Designing a nanobody against a bacterial MmcQ/YjbR family protein

Target, a bacterial MmcQ/YjbR family DNA-binding protein: MDQEDVRRHCLRKRGKITEEFPFDEEVLVYKVHGKIFLLTNVDELPLSMNLKCDPERAVELRERYAAVRPGYHMHKKHWNTVTADGTVPDDVLYGLIDHSYDEVVKGLPAAVRKGLESGRTPQSRNSHETPKRTLRS

Starting nanobody: QVQLVEYGGGSVQAGGYLRLSCVASGSFSSTMMYGWYRQAPGKERELVASILADGSTNYADSVKGRFTISRDNAKNTVYLQMNSLKPEDTAVYYCAAMIWGEDADFYWGQGTQVTVSS

Backbone model:
């Protein structure tokens, strides 16, 4: 997994997604509706990401993967630093990006969050519009 | 919520000294980094100096050896010591901080004018 893989995955997310360098080309952030869900330093090798995480899951991930550590100089309860050093499968890394996005979306205003959630039901589905499968919140 | 307020701007002659301070106040759990930026008339805002929570620093080439960034975490304050000031240092200086609570975000101060006359 490299920076272009991360970029592609982040830009596919639903909502108002932005890619920004708030500091002089070193720190890259991806935001959903103005809230950071991924921060990386583009000069750092190997690739490292700061991701929001459910606190209990964060503890489990840190115990399972050496490449998952408490957020570097950030709120350690809610944020992990995740290194793409080859010891964590890429599908797990993408899942951690997805989880961070989801955790940030939970904190958005309810009207914004509901607009984003229209695509989350298992389904493709598709939906409000025809007899759809079981609705889940 | 969170405010950054700059202090210490003013006018000095070339070769002079100023010390800027920036106080972060409000509800937050930690500050990952502070930065000082500046914007001269007709120019883009540029990073001058930054300092991470661990004390590591970065400086623009134009100020290396003349400016020193430091922080006092107990006071939620960042400083910029500006020595050997030049007319080209004339700008509005802005404090910025990356502040982490449950969410992460960037905050900017209102700016303070620094004027260096020849």
């Amino acid at each position: 997994m490299d920076q272009e893989d991360v970029r592609r995955h982040c830009l596919r997310k639903r909502g108002k997604i932005t890619e920004e360098f708030p500091f002089d080309e070193e720190v890259l952030v991806y935001k959903v509706h103005g809230k950071i869900f991924l921060l990386t330093n583009v000069d750092e090798l190997p690739l490292s990401m700061n991701l929001k995480c459910d606190p209990e899951r964060a503890v489990e991930l840190r115990e399972r993967y050496a490449a998952v550590r408490p957020g570097y100089h950030m709120h350690k309860k809610h944020w992990n630093t995740v290194t793409a050093d080859g010891t964590v499968p890429d599908d797990v890394l993408y899942g951690l990006i997805d989880h961070s996005y989801d955790e940030v979306v939970k904190g958005l205003p309810a009207a914004v969050r509901k607009g984003l959630e229209s695509g989350r039901t298992p389904q493709s589905r598709n939906s409000h519009e025809t007899p759809k499968r079981t609705l889940r919140s | 919520q969170v405010q950054l307020v700059e202090y210490g701007g003013g006018s000095v002659q070339a070769g002079g000294y100023l010390r800027l301070s920036c106080v972060a106040s409000g509800s937050f759990s930690s500050t990952m980094m502070y930065g000082w930026y500046r914007q001269a008339p007709g120019k883009e805002r540029e990073l001058v100096a930054s300092i991470l929570a661990d004390g590591s620093t970065n400086y623009a080439d134009s100020v290396k050896g003349r400016f020193t960034i430091s922080r006092d975490n107990a006071k939620n304050t960042v400083y910029l010591q500006m020595n050997s000031l030049k007319p080209e240092d004339t700008a509005v200086y802005y404090c910025a901080a990356m502040i982490w609570g449950e969410d992460a975000d960037f905050y900017w101060g209102q700016g303070t004018q620094v004027t260096v006359s020849s």

The site on the target includes loop residues P22 to E25, a second loop stretch from Y72 to H78, and strand residues such as K35, I36, L39, K52 and W79. The starting nanobody meets it with its three binding loops, CDR1, CDR2 and CDR3, and with framework residues Y37 and L47. Numbering runs sequentially along each chain, and every mutation is in the nanobody.

All structures here are models, and all effects on binding are computed from them rather than measured. Each step is built on the running best and compared with it.

Step 1. Problem: What happens when three adjacent CDR3 residues change, in E102L/D103E/A104V? Solution: Predicted binding is greatly reduced, and the starting design stays. There, the backbone of E102 hydrogen-bonds to target K52 and W79, D103 forms a salt bridge with K52, and A104 rests against target I36 and W79. The mutant has no reliable pose. Lengthening the acid at 103 could misalign the salt bridge, but the three effects cannot be separated.

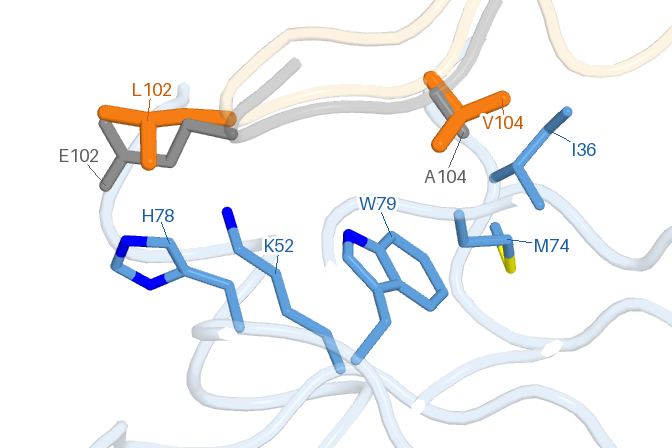
E102L and A104V near target I36, K52, H78 and W79, with old side chains gray, new ones orange and target residues blue. In every panel, a dashed line is a polar contact in that particular model; only those that persist from model to model count as bonds in the text.

Step 2. Problem: How does G101D/F106G, also in CDR3, fare? Solution: It scores far below the running best and is dropped. G101 only grazes target H75 and W79, whereas F106 covers a hydrophobic patch of target P22, F23, V29 and I36. The mutant cannot be placed with confidence, but glycine has no side chain to cover that patch, a plausible cost.

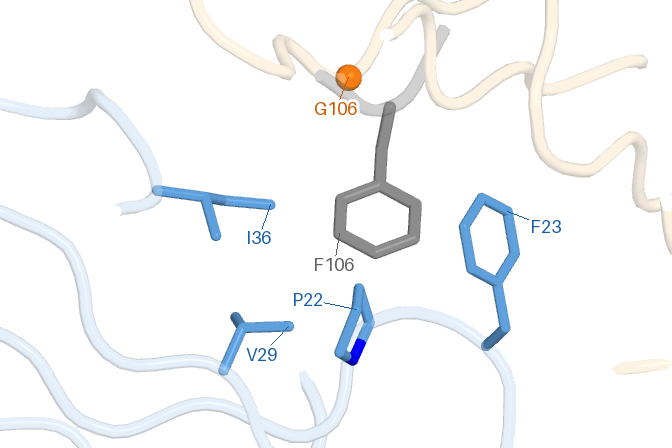
F106G beside target P22, F23, V29 and I36.

Step 3. Problem: What follows from D54N/F106D, in CDR2 and CDR3? Solution: This pair is predicted to impair binding severely and is discarded. D54 originally hydrogen-bonds to target Y72 and touches H73. No dependable pose shows what N54 does, and D106 would bring a charge to the nonpolar patch, where shedding water is probably costly.

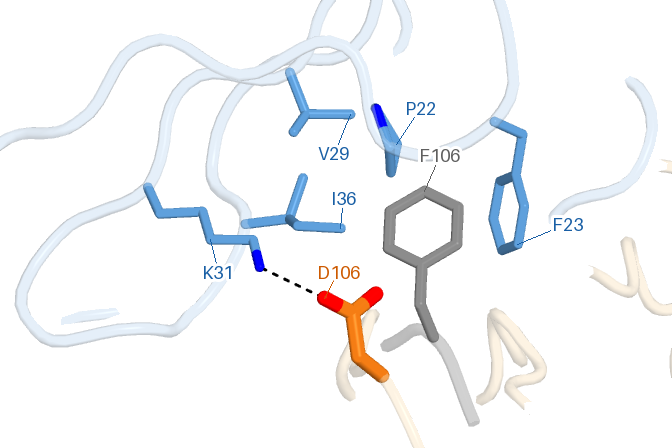
F106D with target P22, F23, V29 and I36.

Step 4. Problem: What is the effect of W100Y/F106L, two smaller side chains in CDR3? Solution: Predicted binding is reduced, so the starting design remains. W100 lies against target L39, M74 and W79, and F106 against the P22/F23 patch. Both replacements can still make nonpolar contacts, so shape may matter, though the pose is too uncertain to tell.

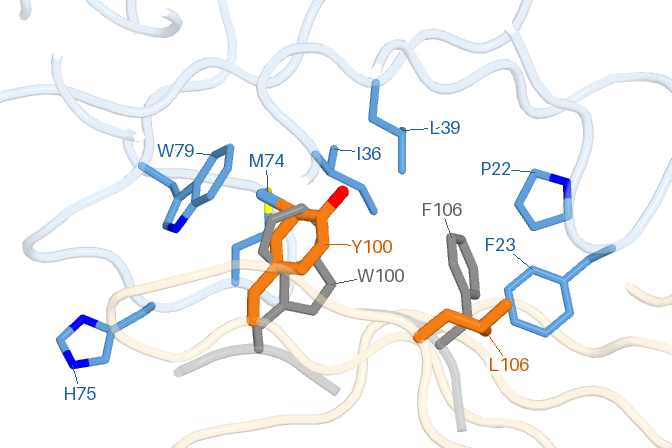
W100Y and F106L among target P22, F23, L39, M74 and W79.

Step 5. Problem: Where does G101R/D103G leave CDR3? Solution: Predicted binding falls sharply, and neither mutation is kept. Glycine at 103 cannot form the salt bridge to target K52, and arginine replaces the lightly touching G101 with positive charge near a lysine-bearing surface. Either could hurt, and there is no trustworthy pose to inspect.

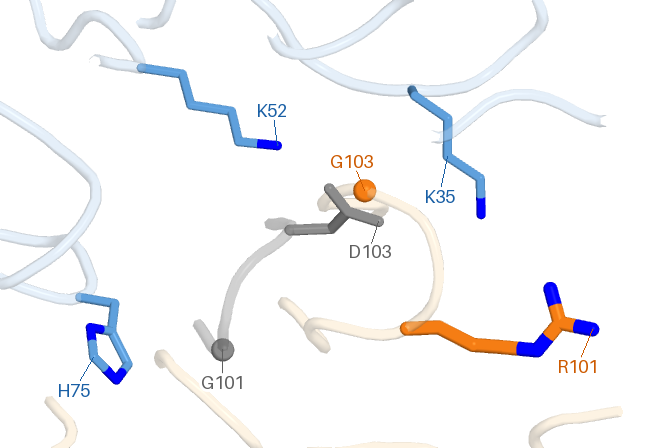
D103G and G101R near target K35, K52 and H75.

Step 6. Problem: What does S30G/A104V, in CDR1 and CDR3, do? Solution: Predicted binding is improved, and this becomes the running best. S30 only brushed target M74, and G30 has no stable contact. V104 keeps target I36 and W79 and also reaches M74. Meanwhile the nanobody's W100 leaves L39 and W79 for target H73, hydrogen-bonding to its backbone, and the nanobody's A96 meets target F23. The extra nonpolar contact may help, and valine alone seems unlikely to explain step 1.

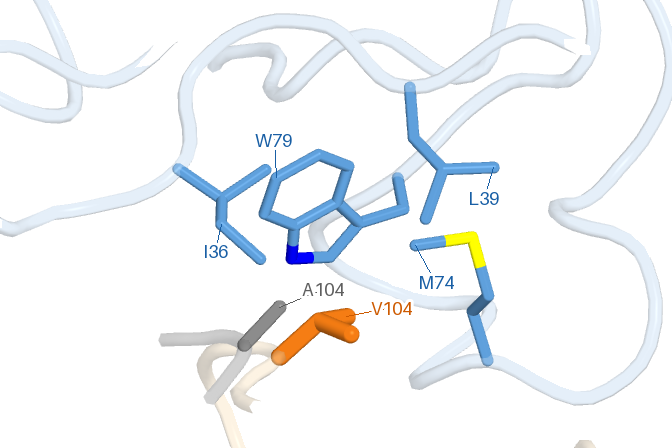
A104V with target I36, M74 and W79.

Step 7. Problem: How does N58Y/F106I, in CDR2 and CDR3, compare? Solution: It scores above the running best, and both mutations are carried forward. N58 hardly reached target D24, but the larger Y58 lies against it. I106 holds target P22 and F23 while giving up V29 and I36. The nanobody's S50 now touches F23 and hydrogen-bonds to its backbone, as framework Y37 loses those contacts and L47 leaves D24. CDR2's closer fit to this loop may outweigh the losses.

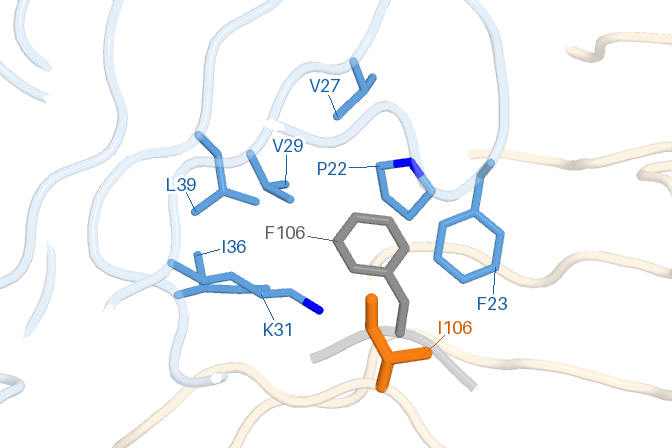
F106I beside target P22, F23, V29 and I36.

Step 8. Problem: What comes of M33F/M98L/E102R, one mutation in CDR1 and two in CDR3? Solution: The trio is predicted to improve binding and becomes the running best. F33 keeps target F23 and V27 and adds D24, while L98 keeps F23 and trades L39 for I36. The nanobody's Y58 also reaches target E25. However, E102 had a salt bridge to target K52, a backbone hydrogen bond to W79 and contact with H78, all of which R102 merely skims. The nanobody's D103 also loses a salt bridge to target K35. Better packing around F23 may compensate.

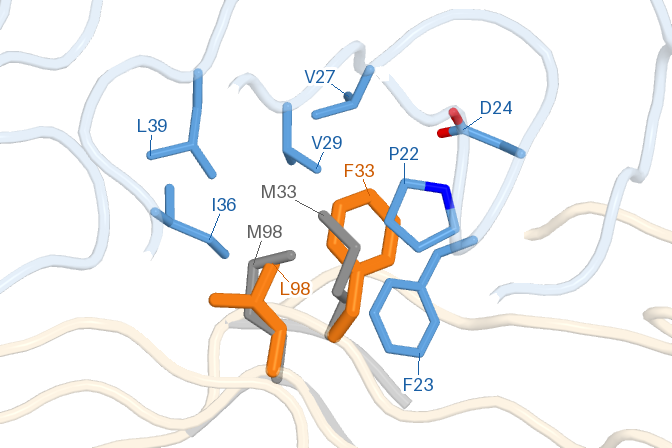
M98L and M33F around target F23, D24, V27, I36 and L39.

Step 9. Problem: What is the result of W100F/I106L in CDR3? Solution: Predicted binding is much reduced, and the step 8 design stays. The pose shifts. W100 touched target H73, M74 and H75 and hydrogen-bonded to the H73 backbone, but F100 retains only M74. L106 keeps target F23 and loses P22. In CDR1, M32 loses target H73 and M74, and F33 loses V27. A new hydrogen bond from the nanobody's Y58 to target E25 apparently cannot offset all this.

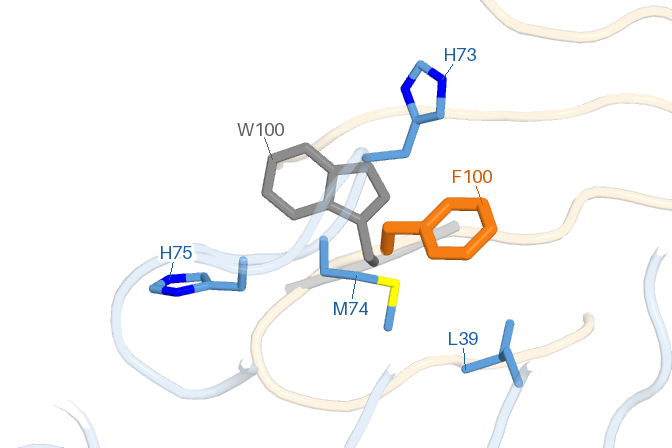
W100F near target L39, H73, M74 and H75.

Step 10. Problem: What about W100F/V104A, which pairs the same phenylalanine with the original alanine? Solution: Predicted binding is improved, giving a new running best. F100 leaves target H73, nestles against L39, M74 and W79, and forms a backbone-to-backbone hydrogen bond with H75. A104 exchanges M74 for I36 and keeps W79. The backbones of the nanobody's G101 and R102 gain hydrogen bonds to target W79 and K52, respectively, although M32 loses H73 and L98 loses I36. The contrast with step 9 suggests that F100 needs the room alanine leaves, that L106 was harmful, or both.

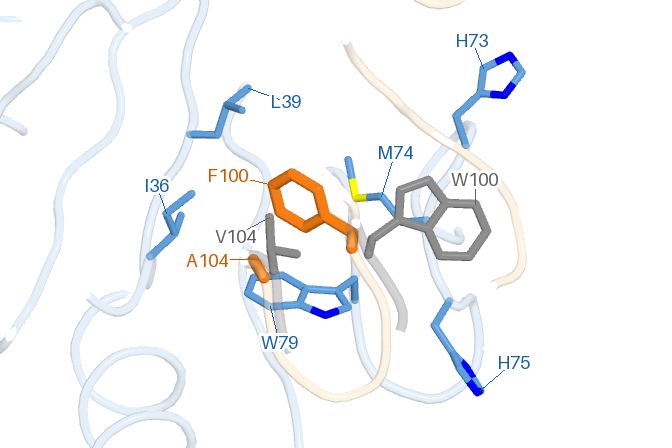
W100F and V104A among target I36, L39, M74, H75 and W79.

Step 11. Problem: How does the design respond to M32L/L52H, in CDR1 and CDR2? Solution: The mutant scores above the running best and replaces it. M32 rested on target L39 and M74, whereas L32 only grazes these, Y72 and H73. L52 had no lasting contact, and H52 just brushes target Y72. These contacts do not explain the gain.

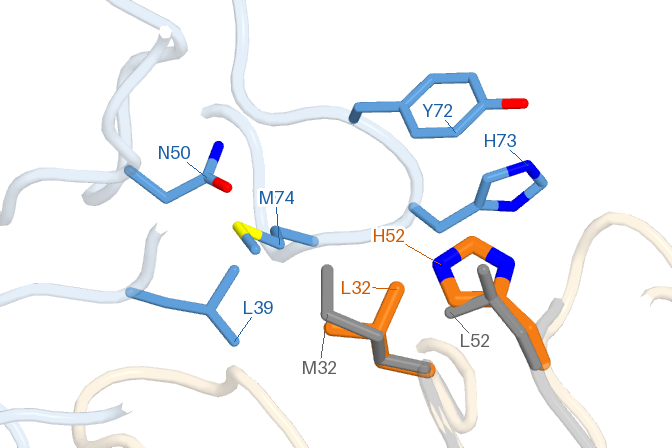
M32L and L52H near target L39, Y72, H73 and M74.

Step 12. Problem: What difference does H52M/R102H, in CDR2 and CDR3, make? Solution: Predicted binding is essentially unchanged, so the step 11 design stays. M52 makes fuller contact with target Y72 than H52 did. H102, like R102, touches target H78 and hydrogen-bonds to K52 through its own backbone. That bond needs no particular side chain, which may explain the tolerance.

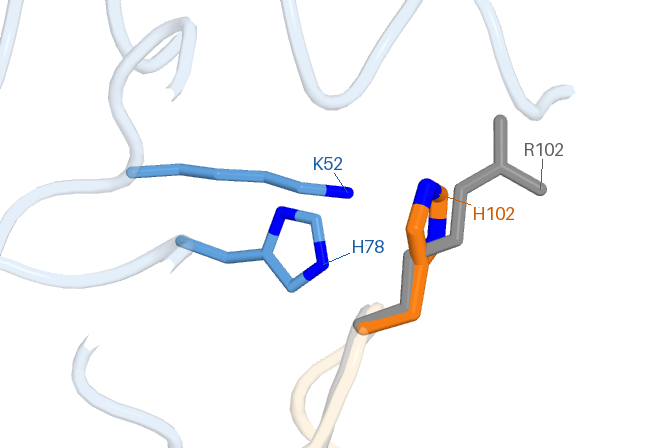
R102H with target K52 and H78.

Step 13. Problem: What happens with L98D/A104I in CDR3? Solution: The pair is predicted to impair binding heavily and is set aside. The nanobody adopts a different pose. L98 lay against target F23, but D98 sits by Y72, H73 and M74, hydrogen-bonding to the last two. I104 loses alanine's contacts with target I36 and W79 and scarcely reaches H73. Charge at a nonpolar position and extra bulk in a snug one may each disfavor the previous fit.

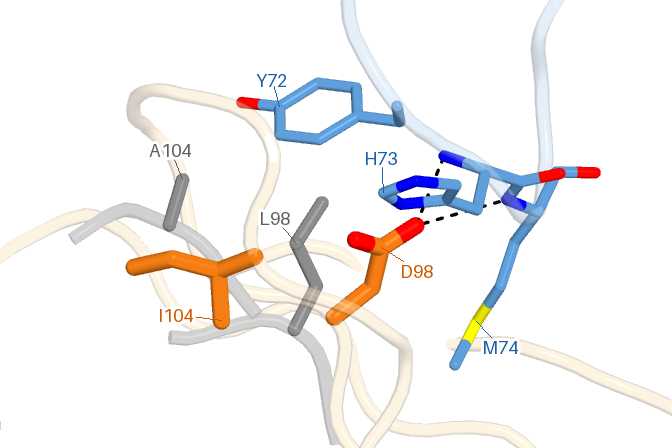
L98D and A104I near target Y72, H73 and M74, with the old binder laid onto the new pose.

Step 14. Problem: How does Y58K/I106W, in CDR2 and CDR3, turn out? Solution: It scores far below the running best and is not kept. K58 forms a salt bridge with target E26 in place of tyrosine's contacts with D24 and E25. W106 still touches target P22 and F23, but the nanobody's S50 loses its hydrogen bond to the F23 backbone and A96 loses F23. The missing tyrosine or the bulky tryptophan may loosen the hold on this loop.

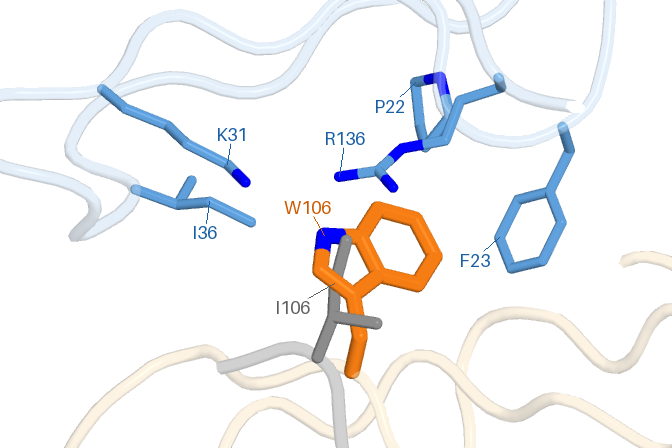
I106W beside target P22, F23, K31 and I36.

Step 15. Problem: What does A53W/A96Q/D103M, spanning CDR2 and CDR3, bring? Solution: Predicted binding is greatly reduced, and the running best stands. A53 touches target H73, A96 touches F23, and D103 pairs with K52. The mutant has no convincing pose. Larger residues may crowd both alanine sites, and methionine cannot form the salt bridge.

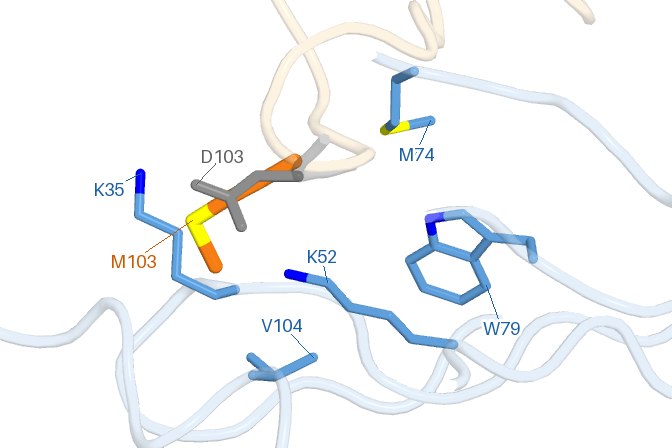
D103M near target K35, K52, M74 and W79.

The best design overall comes from step 11. It carries S30G/M32L/M33F/L52H/N58Y/M98L/W100F/E102R/F106I, has a confidently modelled interface, and is predicted to bind far better than the start.

Final nanobody: QVQLVEYGGGSVQAGGYLRLSCVASGSFSGTLFYGWYRQAPGKERELVASIHADGSTYYADSVKGRFTISRDNAKNTVYLQMNSLKPEDTAVYYCAALIFGRDADIYWGQGTQVTVSS

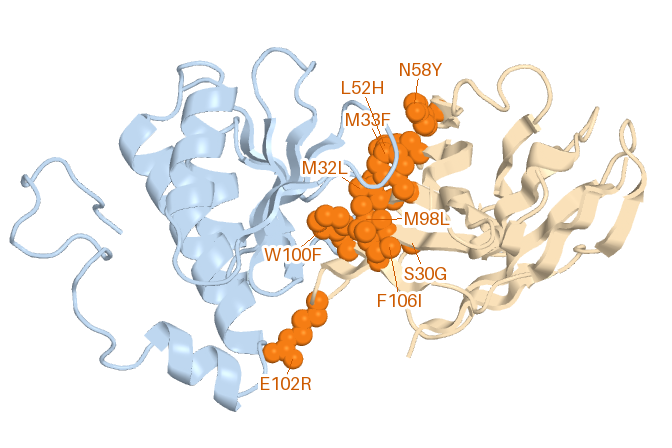
The final complex, with the target pale blue, the binder pale orange and side chains that differ from the start as orange spheres.

What does this target want? The predictions favor surrounding its F23 with mostly nonpolar side chains: the nanobody's F33, L47, A96, L98 and I106. The nanobody's Y37 and S50 hydrogen-bond to that loop's backbone, and Y58 lies along target D24 and E25. Against target L39, M74, W79 and I36, they favor aromatic F100 paired with small A104, with backbone hydrogen bonds from nanobody positions 100 to 102. Acidic D103 and D105 complement target K52 and K35, while nanobody positions 52 and 102 appear to allow some variety.

Because mutations came in groups, the warnings are inferences. The predictions argue against replacing G101 or D103, against charge at 98, and against bulky residues at 53, 96 or 104. At 106 they favor isoleucine or the original phenylalanine, since every design with glycine, aspartate, leucine or tryptophan there scores lower.